# Fitting a minibinder to a bacterial hydro-lyase

How does a small protein cover a surface that mixes greasy rings, exposed backbone and positive charge? Nonpolar groups favor burial, while charged and polar groups give up their water only at a cost. That is the problem posed by this site on the beta subunit of a bacterial Fe-S hydro-lyase of the tartrate/fumarate subfamily. All structures and binding effects here are computed predictions, not experimental findings.

The target sequence: MHEAVRHLRLPLESREVAMGLKPFERILLDGTLYVARDQAHKRFVSILSSGGQLPIPLKGSFIYYMGPSPAPVGRVIGSCGPTTSARMDPFTPLLLEHGLSGMVGKGPRSREVHDALVRHGGLYLQAYGGCGALYASRVISSTVVACEDLGPEAVFRLEVRDFPVVVAITPEGGSVFGG

The starting minibinder, 63 residues long: MTEEERKVMRQLMKALREFLREHFKNKSPEMTEEEIEKRVEEIVKEQIQDYKIELEAVRRSEQ

The predicted pose of the binder on its target:
């Protein structure tokens, strides 16, 4: 008997779409996935703290914590392995407060991030380092949409299909990391 | 690592194995089942070390 893997279309149409997912559940992402890492997140927090508007939509959106390597000839994108999610912990509660629906990264999150996910109804999905070639094969297109001066740490908009992740922390407070 | 952390790691690696098996079956149809399993376990071994590093990073940030 074949077990079907759930697909999650991004951007989310509503918060209810992320409800009822279980820790450790395998998910395939389809649609729009934004990319930002350390330097871009610092800018996002600076913009929000000054009352400005971000260069990406937050509601329904997921941010993948990644900085791709240069694309090889004939490829859409280079290696797409995640960076350590804990480095984004200081910025994450504010983004969730302003409507970010979720994020993709690797490794555990702080208690503060866990609580913010529950408080604001966000979803944290686990990706795996060292699987950058796998992830790159699931990217249909890649566009720089902000912070072009940051080069590889620019903000990207990806279109993905069958992008494999695992549910790590749910809006209901379920967590692969305990608690 | 605590016993609970080890259980989490095993479940995350189980999910990763399933993704990698499907990936190699689709992308590399010339690979035998034995070759796929060897490649999968090489990648999983690296991910186990990566997971340990991520746990330490969270613990240090909470100090």

The binder's first helix lies across target strands carrying F24, R26 and P164, beside the target's loop residue Y128. Its second helix runs along target loops bearing G129, K106 and P108. Each variant is made from the best design so far, called the parent, and compared with it.

## The first helix and the target's strands

We begin with L12->T, in the first helix, where leucine rests against target F24 and makes a backbone hydrogen bond to target Y128. The variant is predicted to associate far less readily than the parent. Threonine keeps the hydrogen bond and touches Y128, and binder Y51 picks up target F177, but the contact with F24 is gone. A short, polar side chain probably cannot replace leucine's nonpolar reach.

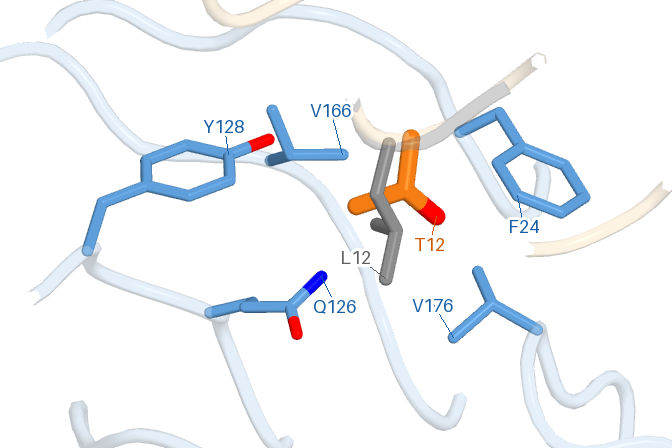
L12->T near target F24, Q126 and Y128, with the old side chain in gray, the new one in orange and target residues in blue. Each close-up shows one of several predicted models, with close polar atoms joined by dashes; some don't hold up in repeat predictions, and the text doesn't count them.

Two turns along, F19->K replaces a ring that lies against target R26, P164 and V165. If we introduce it, we can expect much looser binding. The variant has no reliable placement, so its contacts are unknown. Losing a hydrophobic ring and adding positive charge beside an arginine could both contribute.

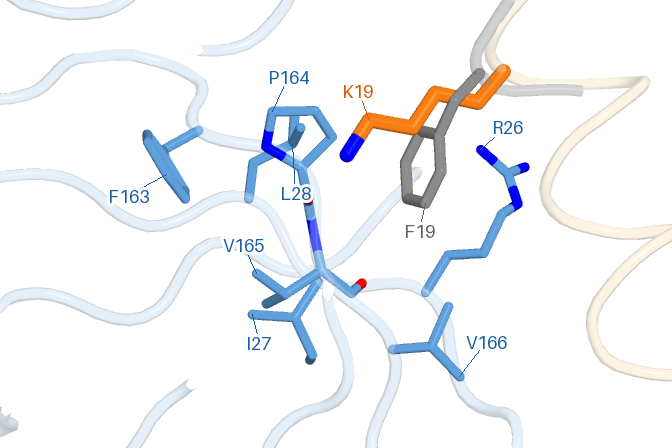
F19->K laid onto the parent's pose, near target R26, P164 and V165.

V8->M and L20->Y come together in the first helix. Binder V8 touches target F24 and V176, while binder L20 only grazes target C131 and L134. Introducing the pair sharply decreases predicted affinity. No dependable pose emerges; either larger side chain might crowd the interface, but their effects cannot be separated.

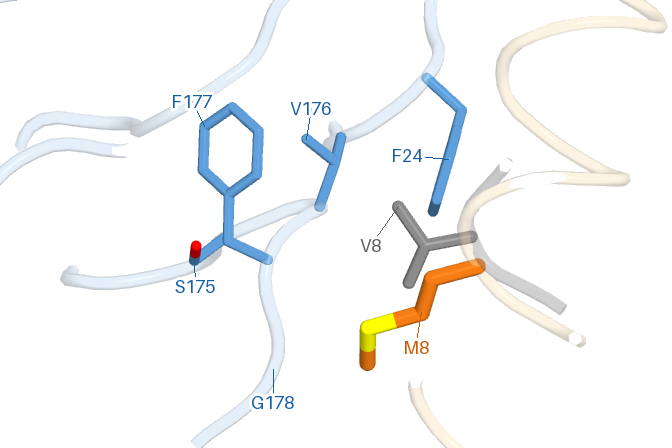
V8->M beside target F24, V176 and F177.

F19->D puts an acid in place of the ring that meets target R26, P164 and V165. If this mutation is made, binding is expected to be poorer. Aspartate forms a salt bridge with R26 but gives up the packing, and binder D50 and E54 lose some contact with target K106 and T84. With both charges faring poorly, position 19 seems to need nonpolar bulk.

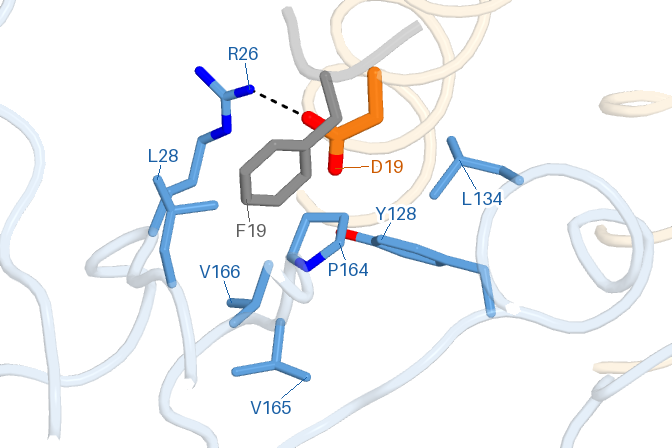
F19->D among target R26, Y128, P164 and V165.

L12->V shortens the leucine that sits against target F24 and hydrogen-bonds to Y128. With valine, the binder is predicted to hold the target far less avidly, and its pose is uncertain. Valine is nonpolar, so threonine's hydroxyl was probably not the whole problem. Both residues are short and branch close to the backbone, which limits reach and suits a helix less well.

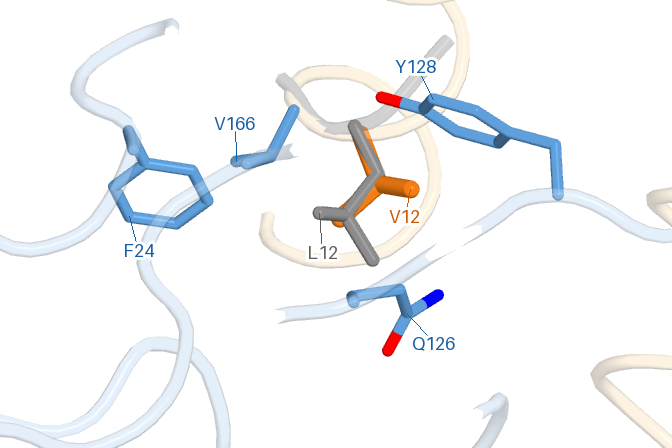
L12->V near target F24, Q126 and Y128.

## Across both helices

Q11->E changes a first-helix residue touching target F24. It comes with E54->D in the second helix, where glutamate hydrogen-bonds to target T84, touches G107 and forms a salt bridge with K106. In the model, this variant associates about as readily as the parent. Binder E11 still meets F24, and D54 keeps the salt bridge while losing T84 and G107. Binder E18 also loses its salt bridge to target R26. These losses appear cheap or offset, and the starting design remains the parent.

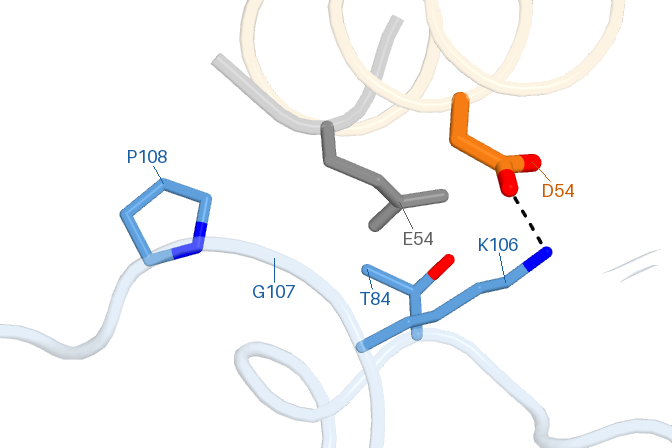
E54->D beside target T84, K106 and G107.

A15->F and V58->L enlarge a residue in each helix: the alanine touches target R26, and the valine touches target P108. If we introduce both, the prediction is tighter binding. Binder F15 now spans target F24, R26, Y128 and V166, while L58 extends along target P108, R109 and S110. Nearby, binder F19 shifts toward target Y128 and V166, and binder L20 meets target C131, although binder Q47 loses its hydrogen bond to target G129. Burying more surface probably helps, but neither mutation can take the credit alone. Both carry forward.

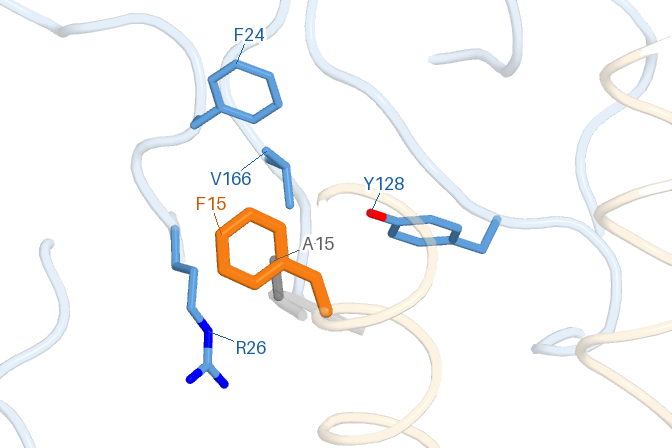
A15->F among target F24, R26, Y128 and V166.

Q47->K and L58->K place lysines in the second helix, where glutamine touches target G129 and leucine covers target P108 through S110. Introducing them decreases computed affinity. The binder adopts a different pose, with K47 touching target G130 and making a backbone hydrogen bond to Y128, and K58 merely brushing target G107 and P108. Lost packing or repulsion from this basic region could be responsible, and either mutation may contribute.

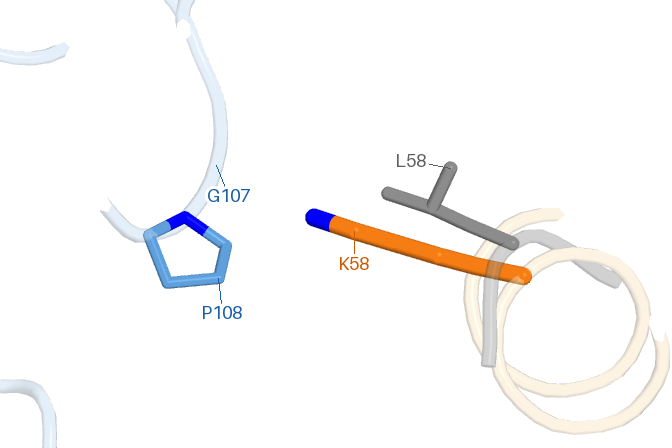
L58->K near target G107 and P108, with the parent laid onto the new pose.

L16->M alters a first-helix leucine that leans on target Y128. If it is made, predicted binding is poorer. Methionine keeps Y128 and reaches target G130 and C131, while binder H23 loses target A133. The contacts do not clearly explain the result, though ordering a more flexible side chain may carry a cost.

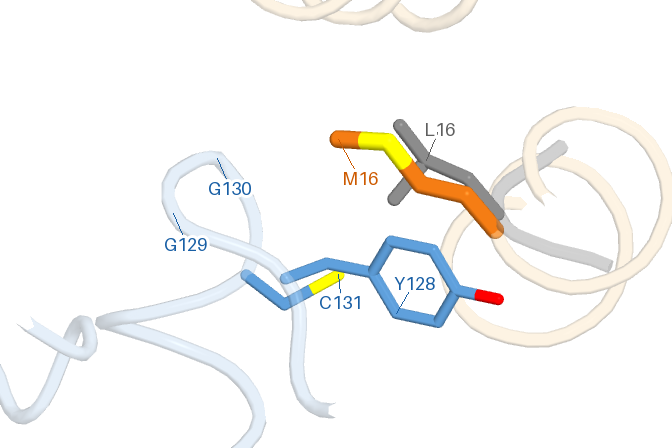
L16->M beside target Y128, G130 and C131.

## Polar positions around target R26, F24 and K106

E18->K reverses the charge of a first-helix residue that forms a salt bridge with target R26. With it, the model suggests, the binder may well bind more avidly. This is surprising, since K18 sits close to the positive arginine. However, binder E22 now forms a salt bridge with R26, which may compensate, while binder V8 slips off target F24. The gain is not fully explained by these contacts, but K18 joins the parent.

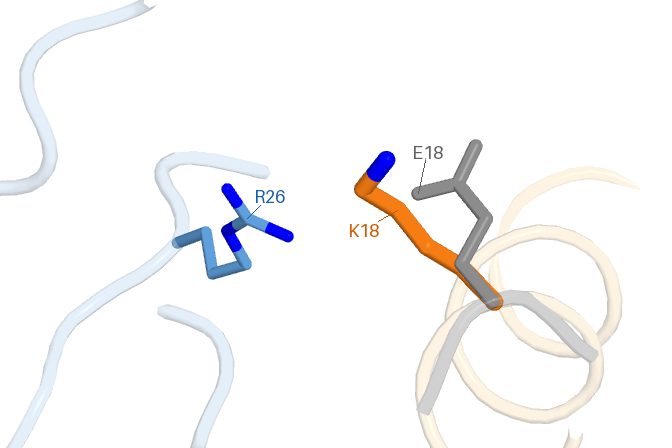
E18->K next to target R26.

Q11->E now appears alone, at the glutamine touching target F24. The variant is predicted to associate about as readily as the parent. Glutamate keeps the same contact, suggesting that the shared carbon stem matters more than the group at its tip. The parent retains Q11.

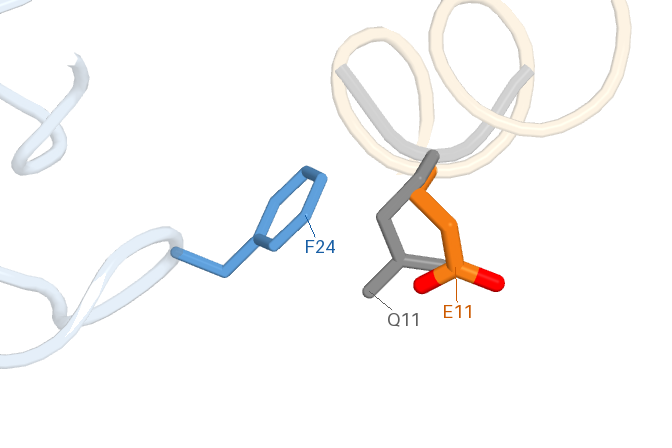
Q11->E next to target F24.

E54->Q removes the charge from the second-helix glutamate that hydrogen-bonds to target T84 and pairs with K106. If we introduce it, we see tighter binding in the model. Glutamine lies against target T84, K106 and G107 and hydrogen-bonds to the G107 backbone. Elsewhere, binder L12 gains packing with target Q126 and Y128, and binder S61 hydrogen-bonds to target D89. An amide can donate a hydrogen bond and is cheaper to take out of water than a carboxylate, which may outweigh the lost salt bridge. Q54 is kept.

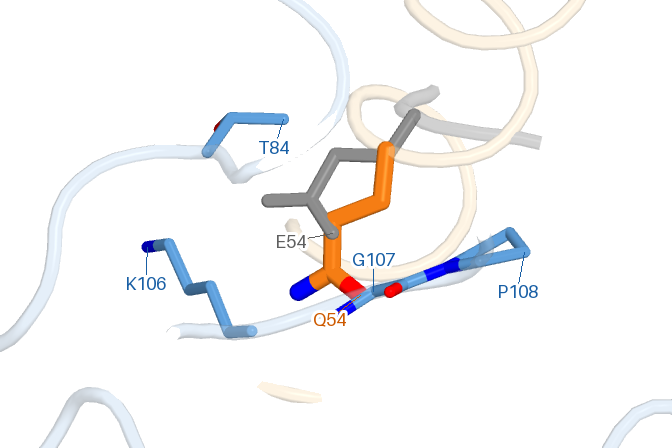
E54->Q among target T84, K106, G107 and P108.

## The central patch and the helix ends

F19->M swaps the first-helix ring, now against target Y128, P164 and V166, for a flexible nonpolar chain. Introducing it greatly decreases predicted affinity. Methionine touches target Y128, L134 and P164, but binder L12, F15 and Q54 lose packing with target Q126, Y128 and G107, respectively. Taken with lysine and aspartate, this suggests that position 19 needs the ring's shape as well as its greasiness.

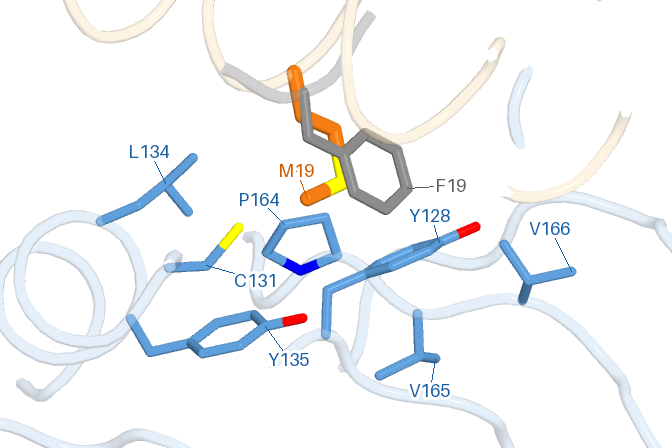
F19->M among target Y128, L134, P164 and V166.

Q54->D and S61->T change second-helix residues that hydrogen-bond to the target's G107 backbone and to its D89, respectively. If both are made, binding is expected to be poorer. Binder D54 bonds to target T84 and forms a salt bridge with K106, but T61 finds no lasting partner, and binder L12 loses its packing with target Q126 and Y128. This fits a preference for the amide at 54, although threonine may share the blame.

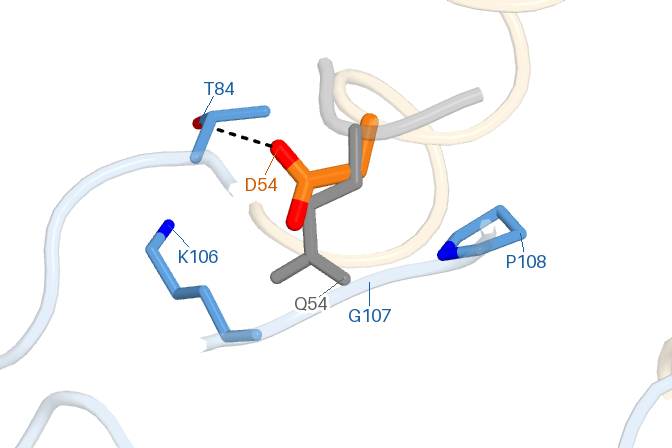
Q54->D beside target T84, K106 and G107.

E4->A trims a residue near the start of the first helix that has no persistent contact with the target. With alanine, the binder is predicted to bind much as before. A4 makes no lasting contact either, so the position probably lies outside the working interface. The mutation is not carried forward.

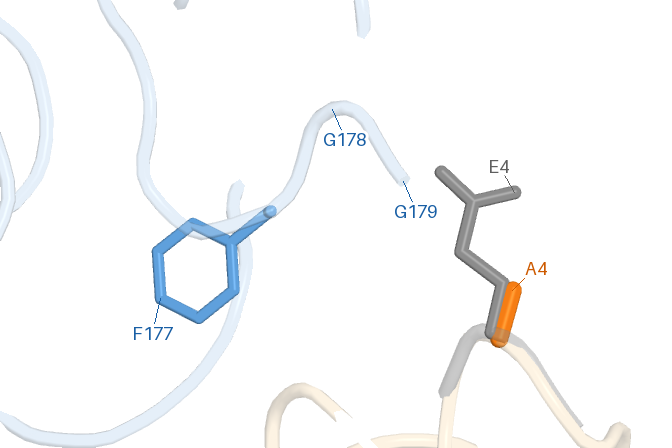
E4->A with target F177, G178 and G179.

## Around target Y128

L12->H brings a polar ring to the leucine position now nestled among target F24, Q126 and Y128. This variant is predicted to associate far less readily than the parent. It cannot be placed with confidence, but histidine plausibly matches neither the shape nor the largely nonpolar character of this spot.

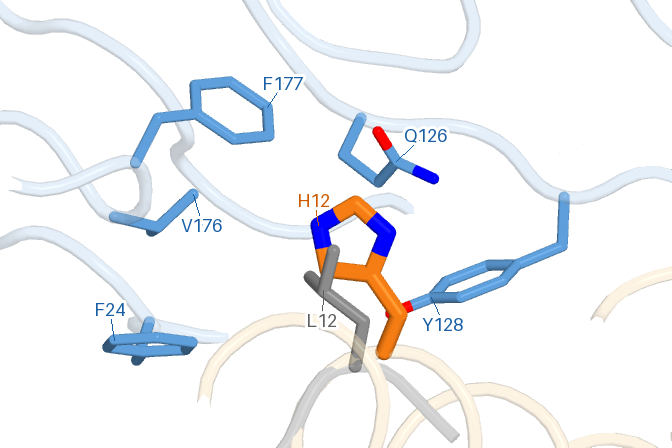
L12->H laid onto the parent's pose, near target F24, Q126 and Y128.

L12->E changes the same leucine, together with H23->F farther along the helix, where histidine touches target L134. If we introduce the pair, we can expect much looser binding. Again the pose is unresolved. Given the other results at position 12, burying a charge there is the likelier culprit, but the effect of F23 alone is unknown.

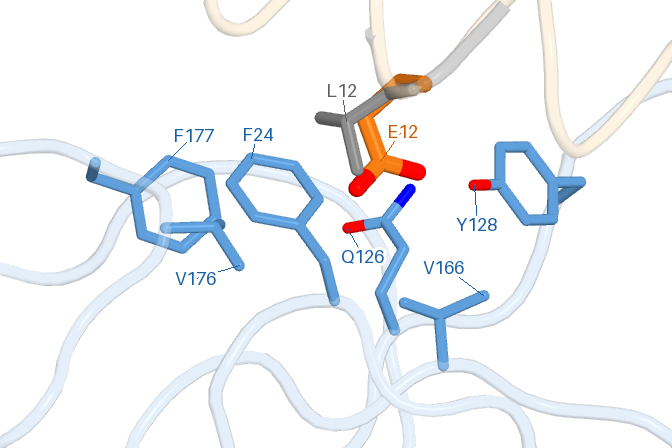
L12->E laid onto the parent's pose, near target F24, Y128 and V166.

Q47->H replaces the second-helix glutamine that rests on target G129. If it is made, predicted binding is far poorer. Histidine itself touches target Y128 and G129 and hydrogen-bonds to the G129 backbone. Yet binder L12 and F15 both lose their packing against Y128, and L12 also loses target Q126. The ring may win its local contacts at the expense of more valuable ones on the first helix.

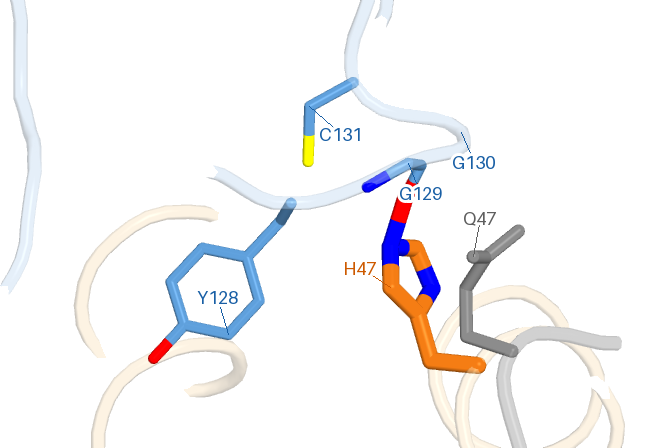
Q47->H beside target Y128, G129, G130 and C131.

## The whole interface

The best design carries A15->F, E18->K, E54->Q and V58->L. It is predicted to bind far better than the starting design, and its interface is modelled with confidence.

Its sequence: MTEEERKVMRQLMKFLRKFLREHFKNKSPEMTEEEIEKRVEEIVKEQIQDYKIQLEALRRSEQ

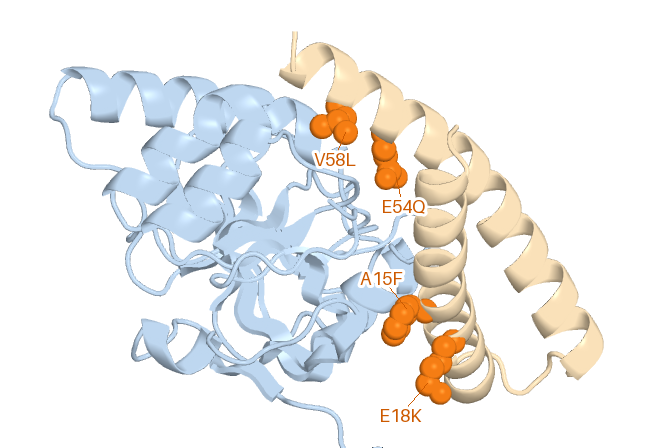
The final complex, with the target in pale blue, the binder in pale orange and side chains that differ from the start as orange spheres.

The predictions favor a hydrophobic face on the first helix, with binder L12, F15, L16 and F19 covering the patch around target F24, Y128, P164 and V166. Shape appears to matter: leucine at 12 beats shorter or polar replacements, phenylalanine at 19 beats either charge and methionine, and leucine at 16 also beats methionine. An aromatic ring at 15 and a leucine at 58, reaching target P108 through S110, are favored as a pair.

Around that core, the predictions favor glutamine at binder position 54, where it can bond to the target's G107 backbone, and retaining glutamine at 47 beside target G129. Lysine is preferred to glutamate at binder position 18, with E22 available to pair with target R26, while positions 4 and 11 tolerate the mutations tried. The changes to avoid are those that put charge into the hydrophobic face, trade its packing for a salt bridge, or pull binder L12 and F15 away from target Y128.